Student: The target is the aspartate carbamoyltransferase catalytic chain from Burkholderiaceae, possibly just one domain: MTTTKRIVQTQQDFLLAAMATLGMTQTEFAKRLSVADKTLEKWLAPTGGADFTALPDVVWTFVREILAWSEKKG
The starting antibody Fv is: VH: EVQLVESGGGLVQPGGSLRLSCAASGFTSDYYWMHWVRQAPGKGLEWVAYITNIVDVTSYADSVKGRFTISADTSKNTAYLQMNSLRAEDTAVYYCARNQFSSSRDNLRHLFYWGQGTLVTVSS VL: DIQMTQSPSSLSASVGDRVTITCRASQSIGNNLAWYQQKPGKAPKLLIYSASTLQSGVPSRFSGSRSGTDFTLTISSLQPEDFATYYCQQAGKMMRLTFGQGTKVEIK

Predicted structure:
Amino acid sequence: MTTTKRIVQTQQDFLLAAMATLGMTQTEFAKRLSVADKTLEKWLAPTGGADFTALPDVVWTFVREILAWSEKKG
Amino acid sequence: EVQLVESGGGLVQPGGSLRLSCAASGFTSDYYWMHWVRQAPGKGLEWVAYITNIVDVTSYADSVKGRFTISADTSKNTAYLQMNSLRAEDTAVYYCARNQFSSSRDNLRHLFYWGQGTLVTVSS
Amino acid sequence: DIQMTQSPSSLSASVGDRVTITCRASQSIGNNLAWYQQKPGKAPKLLIYSASTLQSGVPSRFSGSRSGTDFTLTISSLQPEDFATYYCQQAGKMMRLTFGQGTKVEIK
Repeated sequence: MTTTKRIVQTQQDFLLAAMATLGMTQTEFAKRLSVADKTLEKWLAPTGGADFTALPDVVWTFVREILAWSEKKG
Repeated sequence: EVQLVESGGGLVQPGGSLRLSCAASGFTSDYYWMHWVRQAPGKGLEWVAYITNIVDVTSYADSVKGRFTISADTSKNTAYLQMNSLRAEDTAVYYCARNQFSSSRDNLRHLFYWGQGTLVTVSS
Repeated sequence: DIQMTQSPSSLSASVGDRVTITCRASQSIGNNLAWYQQKPGKAPKLLIYSASTLQSGVPSRFSGSRSGTDFTLTISSLQPEDFATYYCQQAGKMMRLTFGQGTKVEIK
């Protein structure tokens, strides 16, 4: 049983929050990450679904660095 | 039942400090974008700051940057606003407010849940 | 930063009137605009988000629209409970929020 007090960050929530913060469309964000639109679609697909692909650790890090850089400029 | 409850308001002298708390309950997700929005007596709404545990970002209005610090304790589902070097113009009702977490990034941009506010009065 | 110009600052109307409140953004914000209602002594309440999407539980007499950078909140037939102050809001880069200055709707 998972406790409600422990944060478990889904990759979909992380990517949606990043796009909202950066003010980017999904297409703009895919371009910023240098991936195909379809690749980002698979990362956003529901966990456990047929179209789901796990977000690589290097992409997690890259998005965090983009956000950190943008936060310093803002 | 979703609730946001602010506490910590009161009367303080200019230059003083206060710490506000915003306790959240009834949410189905542990993720949050928690904002503070203030309203001076008889005036409009002014955004103050937010914190999010989703992408580890904080942000502040220019009027409070360097004086206010927002933080959160995820285990208590509570956000805090440490207010230092208070000025008379900081007198306001302080609301905490939260987005509705969903699969749409547009829902992240707007404040679906509000507390009832806590009054901060900065006066000699 | 994007400036939001809300008009009018106040208006007087009778029950049953059609009421229109506008916000203009200083530059394009797409549909990134919300409308809130606030009654005296109460917290604001979200009415409309994404410019025209009605929040759950909000009566259908409320509607929102966009033409370019001009946004409109319309109350088709004003009811006694609609006398309140209304605010528009947008979110800029890094989710910095900006509110309009408000429109107080008073009974005539």
Where do they meet?

Tutor: Mainly along the target's helix from Asp13 to Thr21, the loop before it, and Leu67 to Glu71. H: and L: mark the antibody's heavy and light chains, numbered sequentially; unprefixed residues are the target's. All structures and binding effects here are computed, not measured.

Student: What happens with H:Ser103 to His, in CDR-H3?

Tutor: Predicted binding is essentially unchanged, so serine stays. It grazes Leu16, and histidine only adds a brush with Asp13.

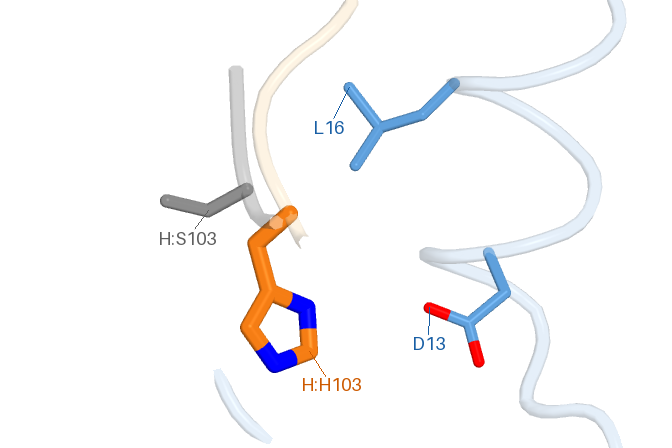
H:Ser103 to His near Asp13 and Leu16, with the old side chain gray, the new one orange and target residues blue. The close-ups each come from a single predicted structure, whose polar contacts are dashed; a bond that most other predictions lack is treated as absent in the text.

Student: And H:Val55 to His, in CDR-H2?

Tutor: That is expected to hurt. Valine nestles among Phe14, Ala17, Ala18 and Leu67, while the variant has no reliable placement. This hydrophobic patch probably disfavors a larger, polar ring.

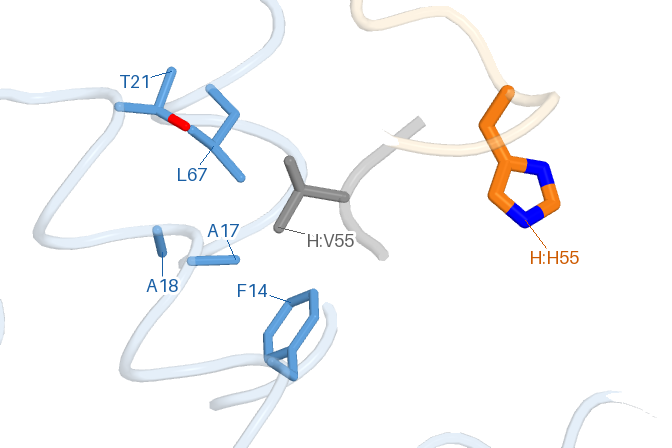
H:Val55 to His, overlaid on the baseline pose, with Phe14, Ala17, Ala18 and Leu67.

Student: What about H:Tyr32 to Leu, in CDR-H1?

Tutor: It outperforms in silico and becomes the baseline. Neither residue keeps contact with the target, so the effect is presumably indirect. H:Asp56 gains a salt bridge to Arg64 and H:Tyr50 a hydrogen bond to Thr21, although H:Arg109 and L:Met94 lose bonds to the target's backbone.

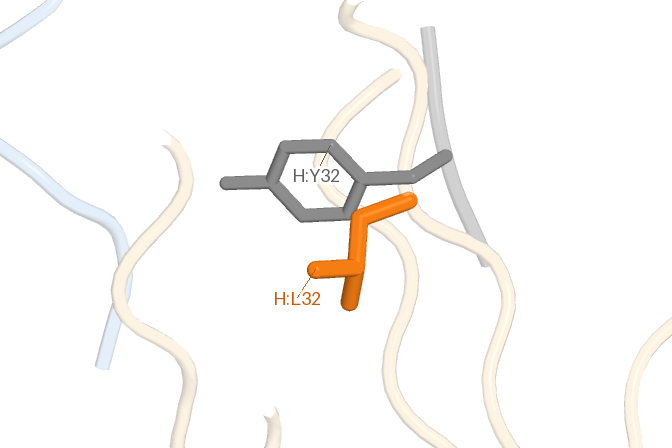
H:Tyr32 to Leu, with no target residue close enough to draw.

Student: Suppose H:Asn53 to Phe, in CDR-H2, comes with L:Met95 to Gln, in CDR-L3?

Tutor: Predicted binding is much weaker. The asparagine rests against Ile7, and the methionine against Thr21, Ser70 and Glu71. The variant's position is uncertain; added bulk or lost hydrophobic contact could be responsible.

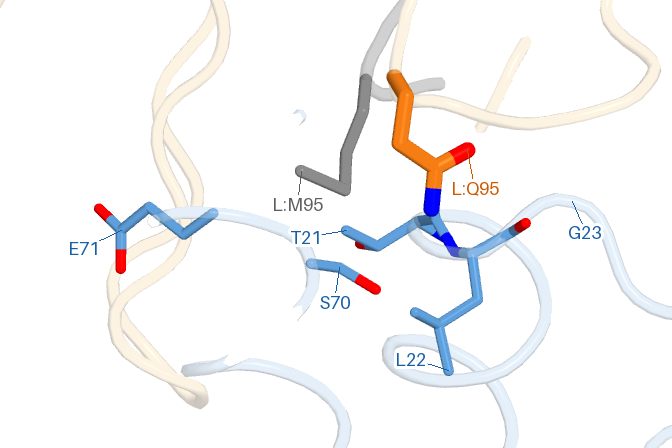
L:Met95 to Gln, overlaid on the baseline pose, near Thr21, Ser70 and Glu71.

Student: How about H:Val57 to Thr, in CDR-H2, with H:Arg105 to Asn, in CDR-H3?

Tutor: The pair is predicted to bind better, and both swaps join the baseline. Threonine, shaped like valine, keeps its contacts with Thr21 and Leu67. Arginine lies against Leu16, whereas asparagine skims Leu16, Met19 and Ala20. L:Met94 trades a backbone bond with Ala20 for one with Thr21 and reaches Ser70 and Glu71, while H:Tyr50 loses its bond. Neither swap can be credited alone.

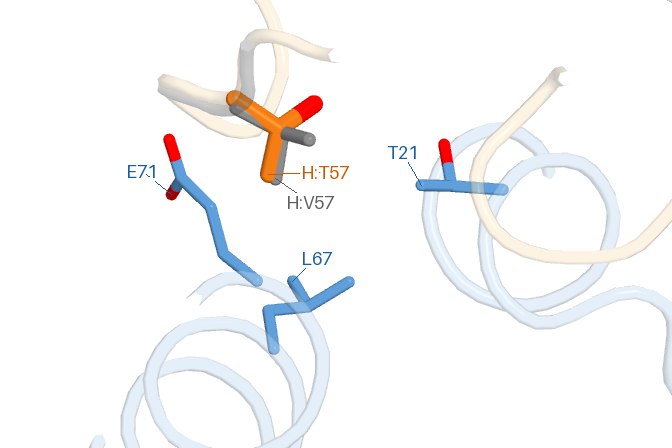
H:Val57 to Thr beside Thr21, Leu67 and Glu71.

Student: And H:Ile54 to Pro, in CDR-H2, with H:Ser102 to Gly, in CDR-H3?

Tutor: Together they underperform badly in silico. Isoleucine covers Ala17 and serine just reaches Leu16, but the variant has no dependable pose. Proline restricts a backbone and glycine loosens it, so either loop might be disturbed.

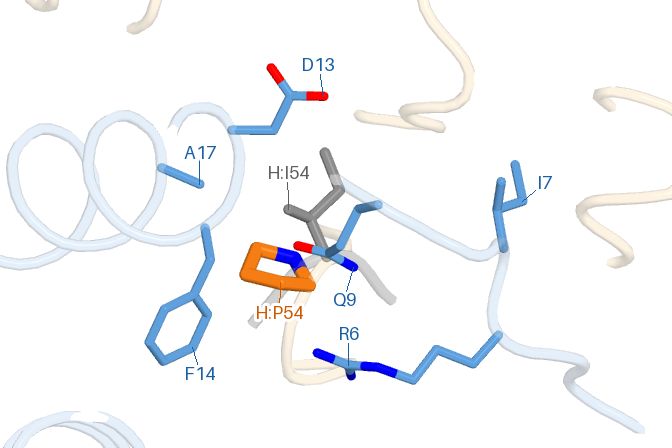
H:Ile54 to Pro near Gln9, Phe14 and Ala17.

Student: What does L:Met94 to Lys do, in CDR-L3?

Tutor: It is expected to hurt. Lysine keeps the backbone bond with Thr21 and adds a hydrogen bond to Ser70's backbone, but lacks methionine's close fit against Thr21, Ser70 and Glu71. That fit apparently matters more, though H:Thr58 also loses a bond to Glu71.

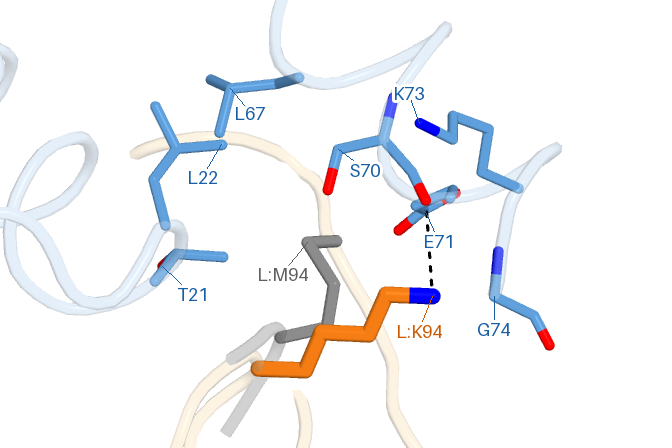
L:Met94 to Lys beside Thr21, Ser70 and Glu71.

Student: What about H:Tyr31 to Thr, in CDR-H1?

Tutor: Predicted binding is weaker. Tyrosine lies across Ile7, Gln9 and Asp13 and hydrogen-bonds to Asp13. Threonine only brushes the first two, probably for lack of reach. The antibody repositions, and L:Met94 loses its hold on Thr21.

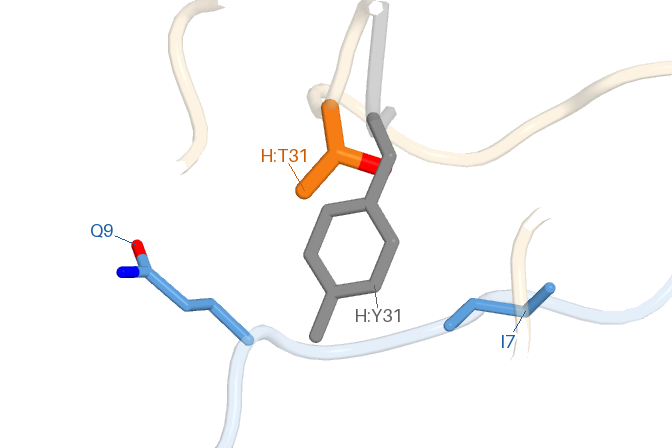
H:Tyr31 to Thr, with the old binder overlaid on the new pose, near Ile7 and Gln9.

Student: And H:Thr57 to Trp with L:Lys93 to Met, in CDR-L3?

Tutor: This variant is predicted to bind worse. Tryptophan extends threonine's contacts from Thr21 and Leu67 to Ser70 and Glu71, while methionine, like lysine, only skirts Thr21 and Leu22, now also Gly23. L:Met94's side chain loses Thr21 and Glu71. The big ring may crowd it, but the swaps aren't separated.

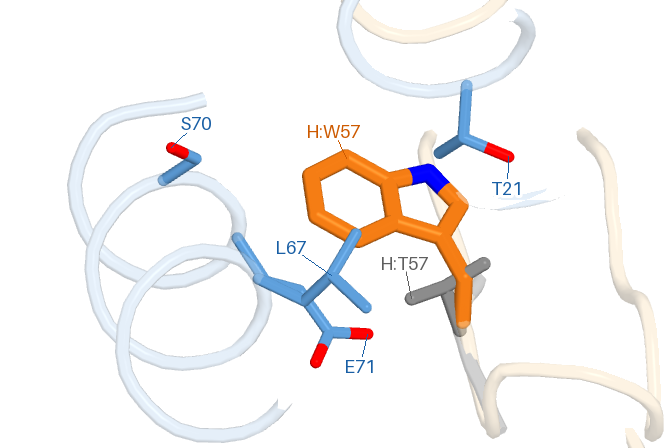
H:Thr57 to Trp with Thr21, Leu67, Ser70 and Glu71.

Student: How does H:Tyr31 to Asn fare?

Tutor: It underperforms by a wide margin in silico. Asparagine can form hydrogen bonds, yet only grazes Ile7 and Asp13, and neighboring H:Asp30 loses Ile7. Polarity seems no substitute for the ring.

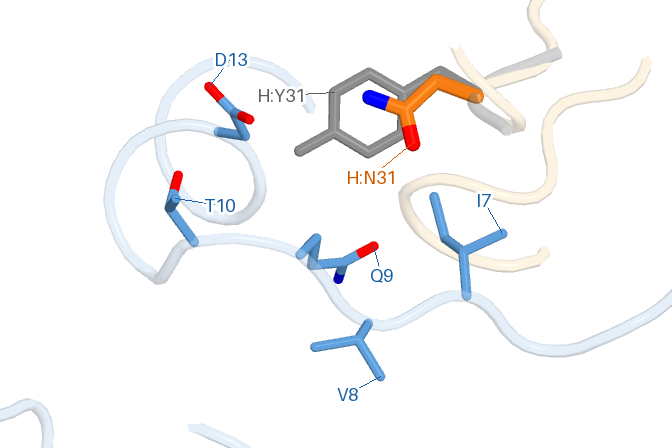
H:Tyr31 to Asn near Ile7, Gln9 and Asp13.

Student: And H:Tyr31 to Ser?

Tutor: That is predicted to bind worse. Serine keeps a hydroxyl, but apparently too near the backbone to reach Asp13, and retains just a faint touch on Gln9. The antibody settles differently, with H:Asp30 and H:Asn53 leaving Ile7.

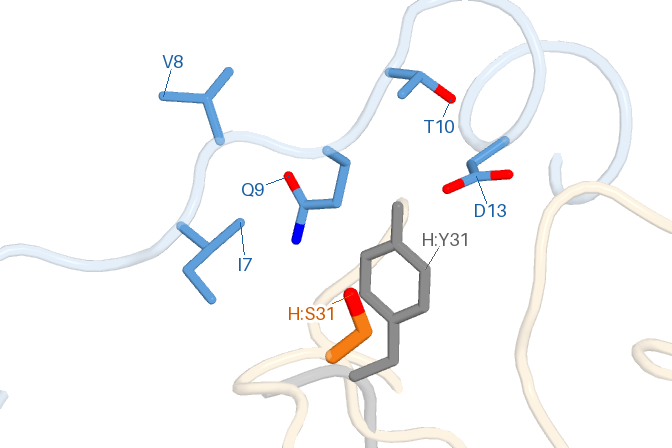
H:Tyr31 to Ser near Ile7, Gln9 and Asp13.

Student: What about H:Thr58 to Lys, in CDR-H2?

Tutor: Predicted binding is stronger, making this the baseline. Threonine's hydrogen bonds to Glu71 give way to a glancing contact, and L:Met95 gains Thr21. A positive charge near glutamate may help, but no salt bridge appears, so the contacts don't really explain the gain.

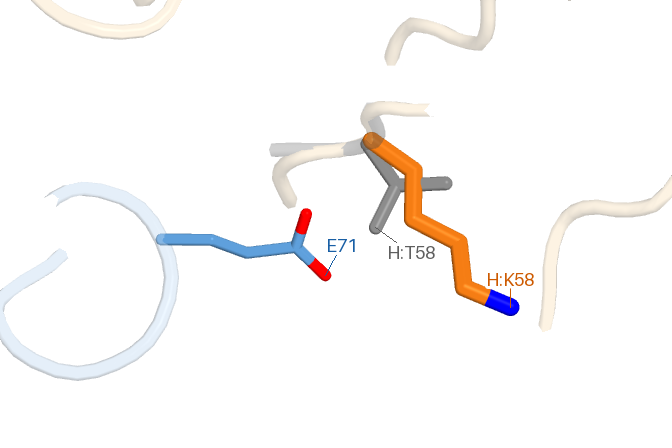
H:Thr58 to Lys near Glu71.

Student: And H:Asn105 to Asp?

Tutor: It is expected to hurt greatly. In this baseline asparagine sits against Ala20; aspartate only brushes Leu16. The antibody moves, costing H:Leu108 its Ala20 contact and L:Met94 its backbone bond with Thr21. The shapes are similar, so a negative charge beside this nonpolar face is a plausible cause.

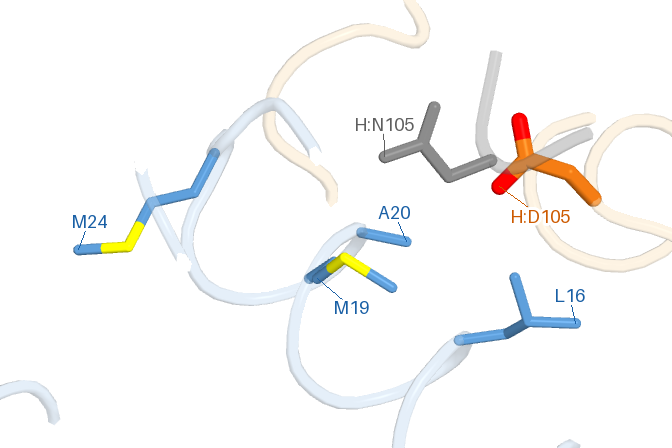
H:Asn105 to Asp near Leu16, Met19 and Ala20.

Student: What about H:Leu108 to Phe with H:Arg109 to Lys, both in CDR-H3?

Tutor: The combination underperforms in silico. Phenylalanine meets Leu16 and Ala20 as leucine does, and lysine settles against Ala20, which arginine only skims. However, H:Asn105 and L:Met95 lose Ala20, perhaps through crowding by either newcomer.

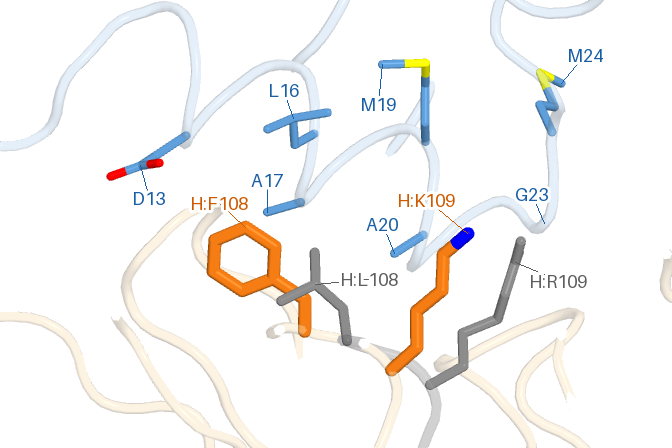
H:Leu108 to Phe and H:Arg109 to Lys around Leu16 and Ala20.

Student: And H:Tyr31 to Asp?

Tutor: Predicted binding is far weaker. The ring's contacts and hydrogen bond are replaced by a negative charge close to Asp13, which likely repels it. The antibody is displaced, and H:Asn105 and H:Leu108 leave Ala20.

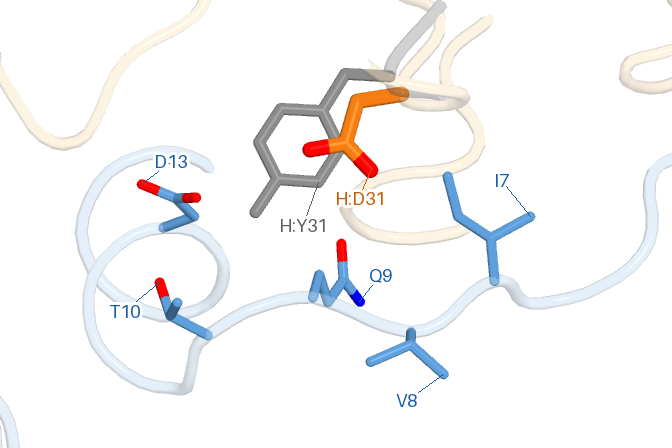
H:Tyr31 to Asp near Ile7, Gln9 and Asp13.

Student: Which design comes out best?

Tutor: The one carrying H:Tyr32 to Leu, H:Val57 to Thr, H:Thr58 to Lys and H:Arg105 to Asn. It is predicted to bind far better than the start, with moderate confidence in its interface.
Its sequence is: VH: EVQLVESGGGLVQPGGSLRLSCAASGFTSDYLWMHWVRQAPGKGLEWVAYITNIVDTKSYADSVKGRFTISADTSKNTAYLQMNSLRAEDTAVYYCARNQFSSSNDNLRHLFYWGQGTLVTVSS VL: DIQMTQSPSSLSASVGDRVTITCRASQSIGNNLAWYQQKPGKAPKLLIYSASTLQSGVPSRFSGSRSGTDFTLTISSLQPEDFATYYCQQAGKMMRLTFGQGTKVEIK

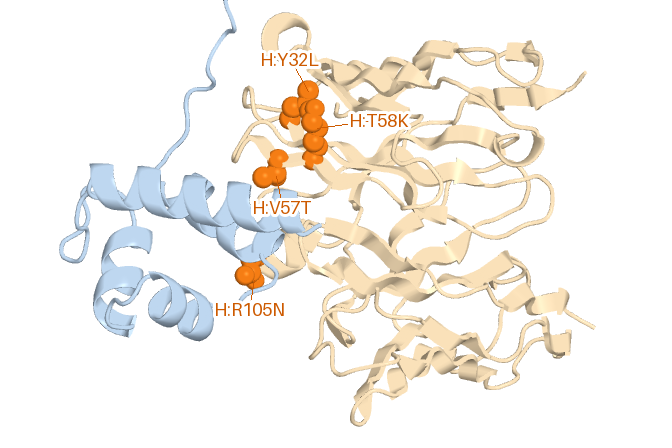
The final complex, with the target pale blue, the binder pale orange and the changed side chains as orange spheres.

Student: What does this target want from a binder?

Tutor: The predictions favor compact hydrophobic side chains against its helices: H:Val55 in the Phe14, Ala17, Ala18 and Leu67 patch, with H:Ile54 on Ala17 and H:Leu108 on Leu16 and Ala20, though those two change only in pairs. They favor tyrosine at H:31, spanning Ile7, Gln9 and Asp13, and methionine at L:94, fitting against Thr21, Ser70 and Glu71. Around the edge, H:Asp30 and H:Asp56 pair with Lys5 and Arg64. Leucine at H:32 and lysine at H:58 are favored despite little or no direct contact.

They disfavor small polar replacements for H:Tyr31, negative charge at H:31 or H:105, histidine at H:55 and lysine at L:94. Larger rings at H:53, H:57 and H:108 also look risky, but that evidence comes only from paired swaps.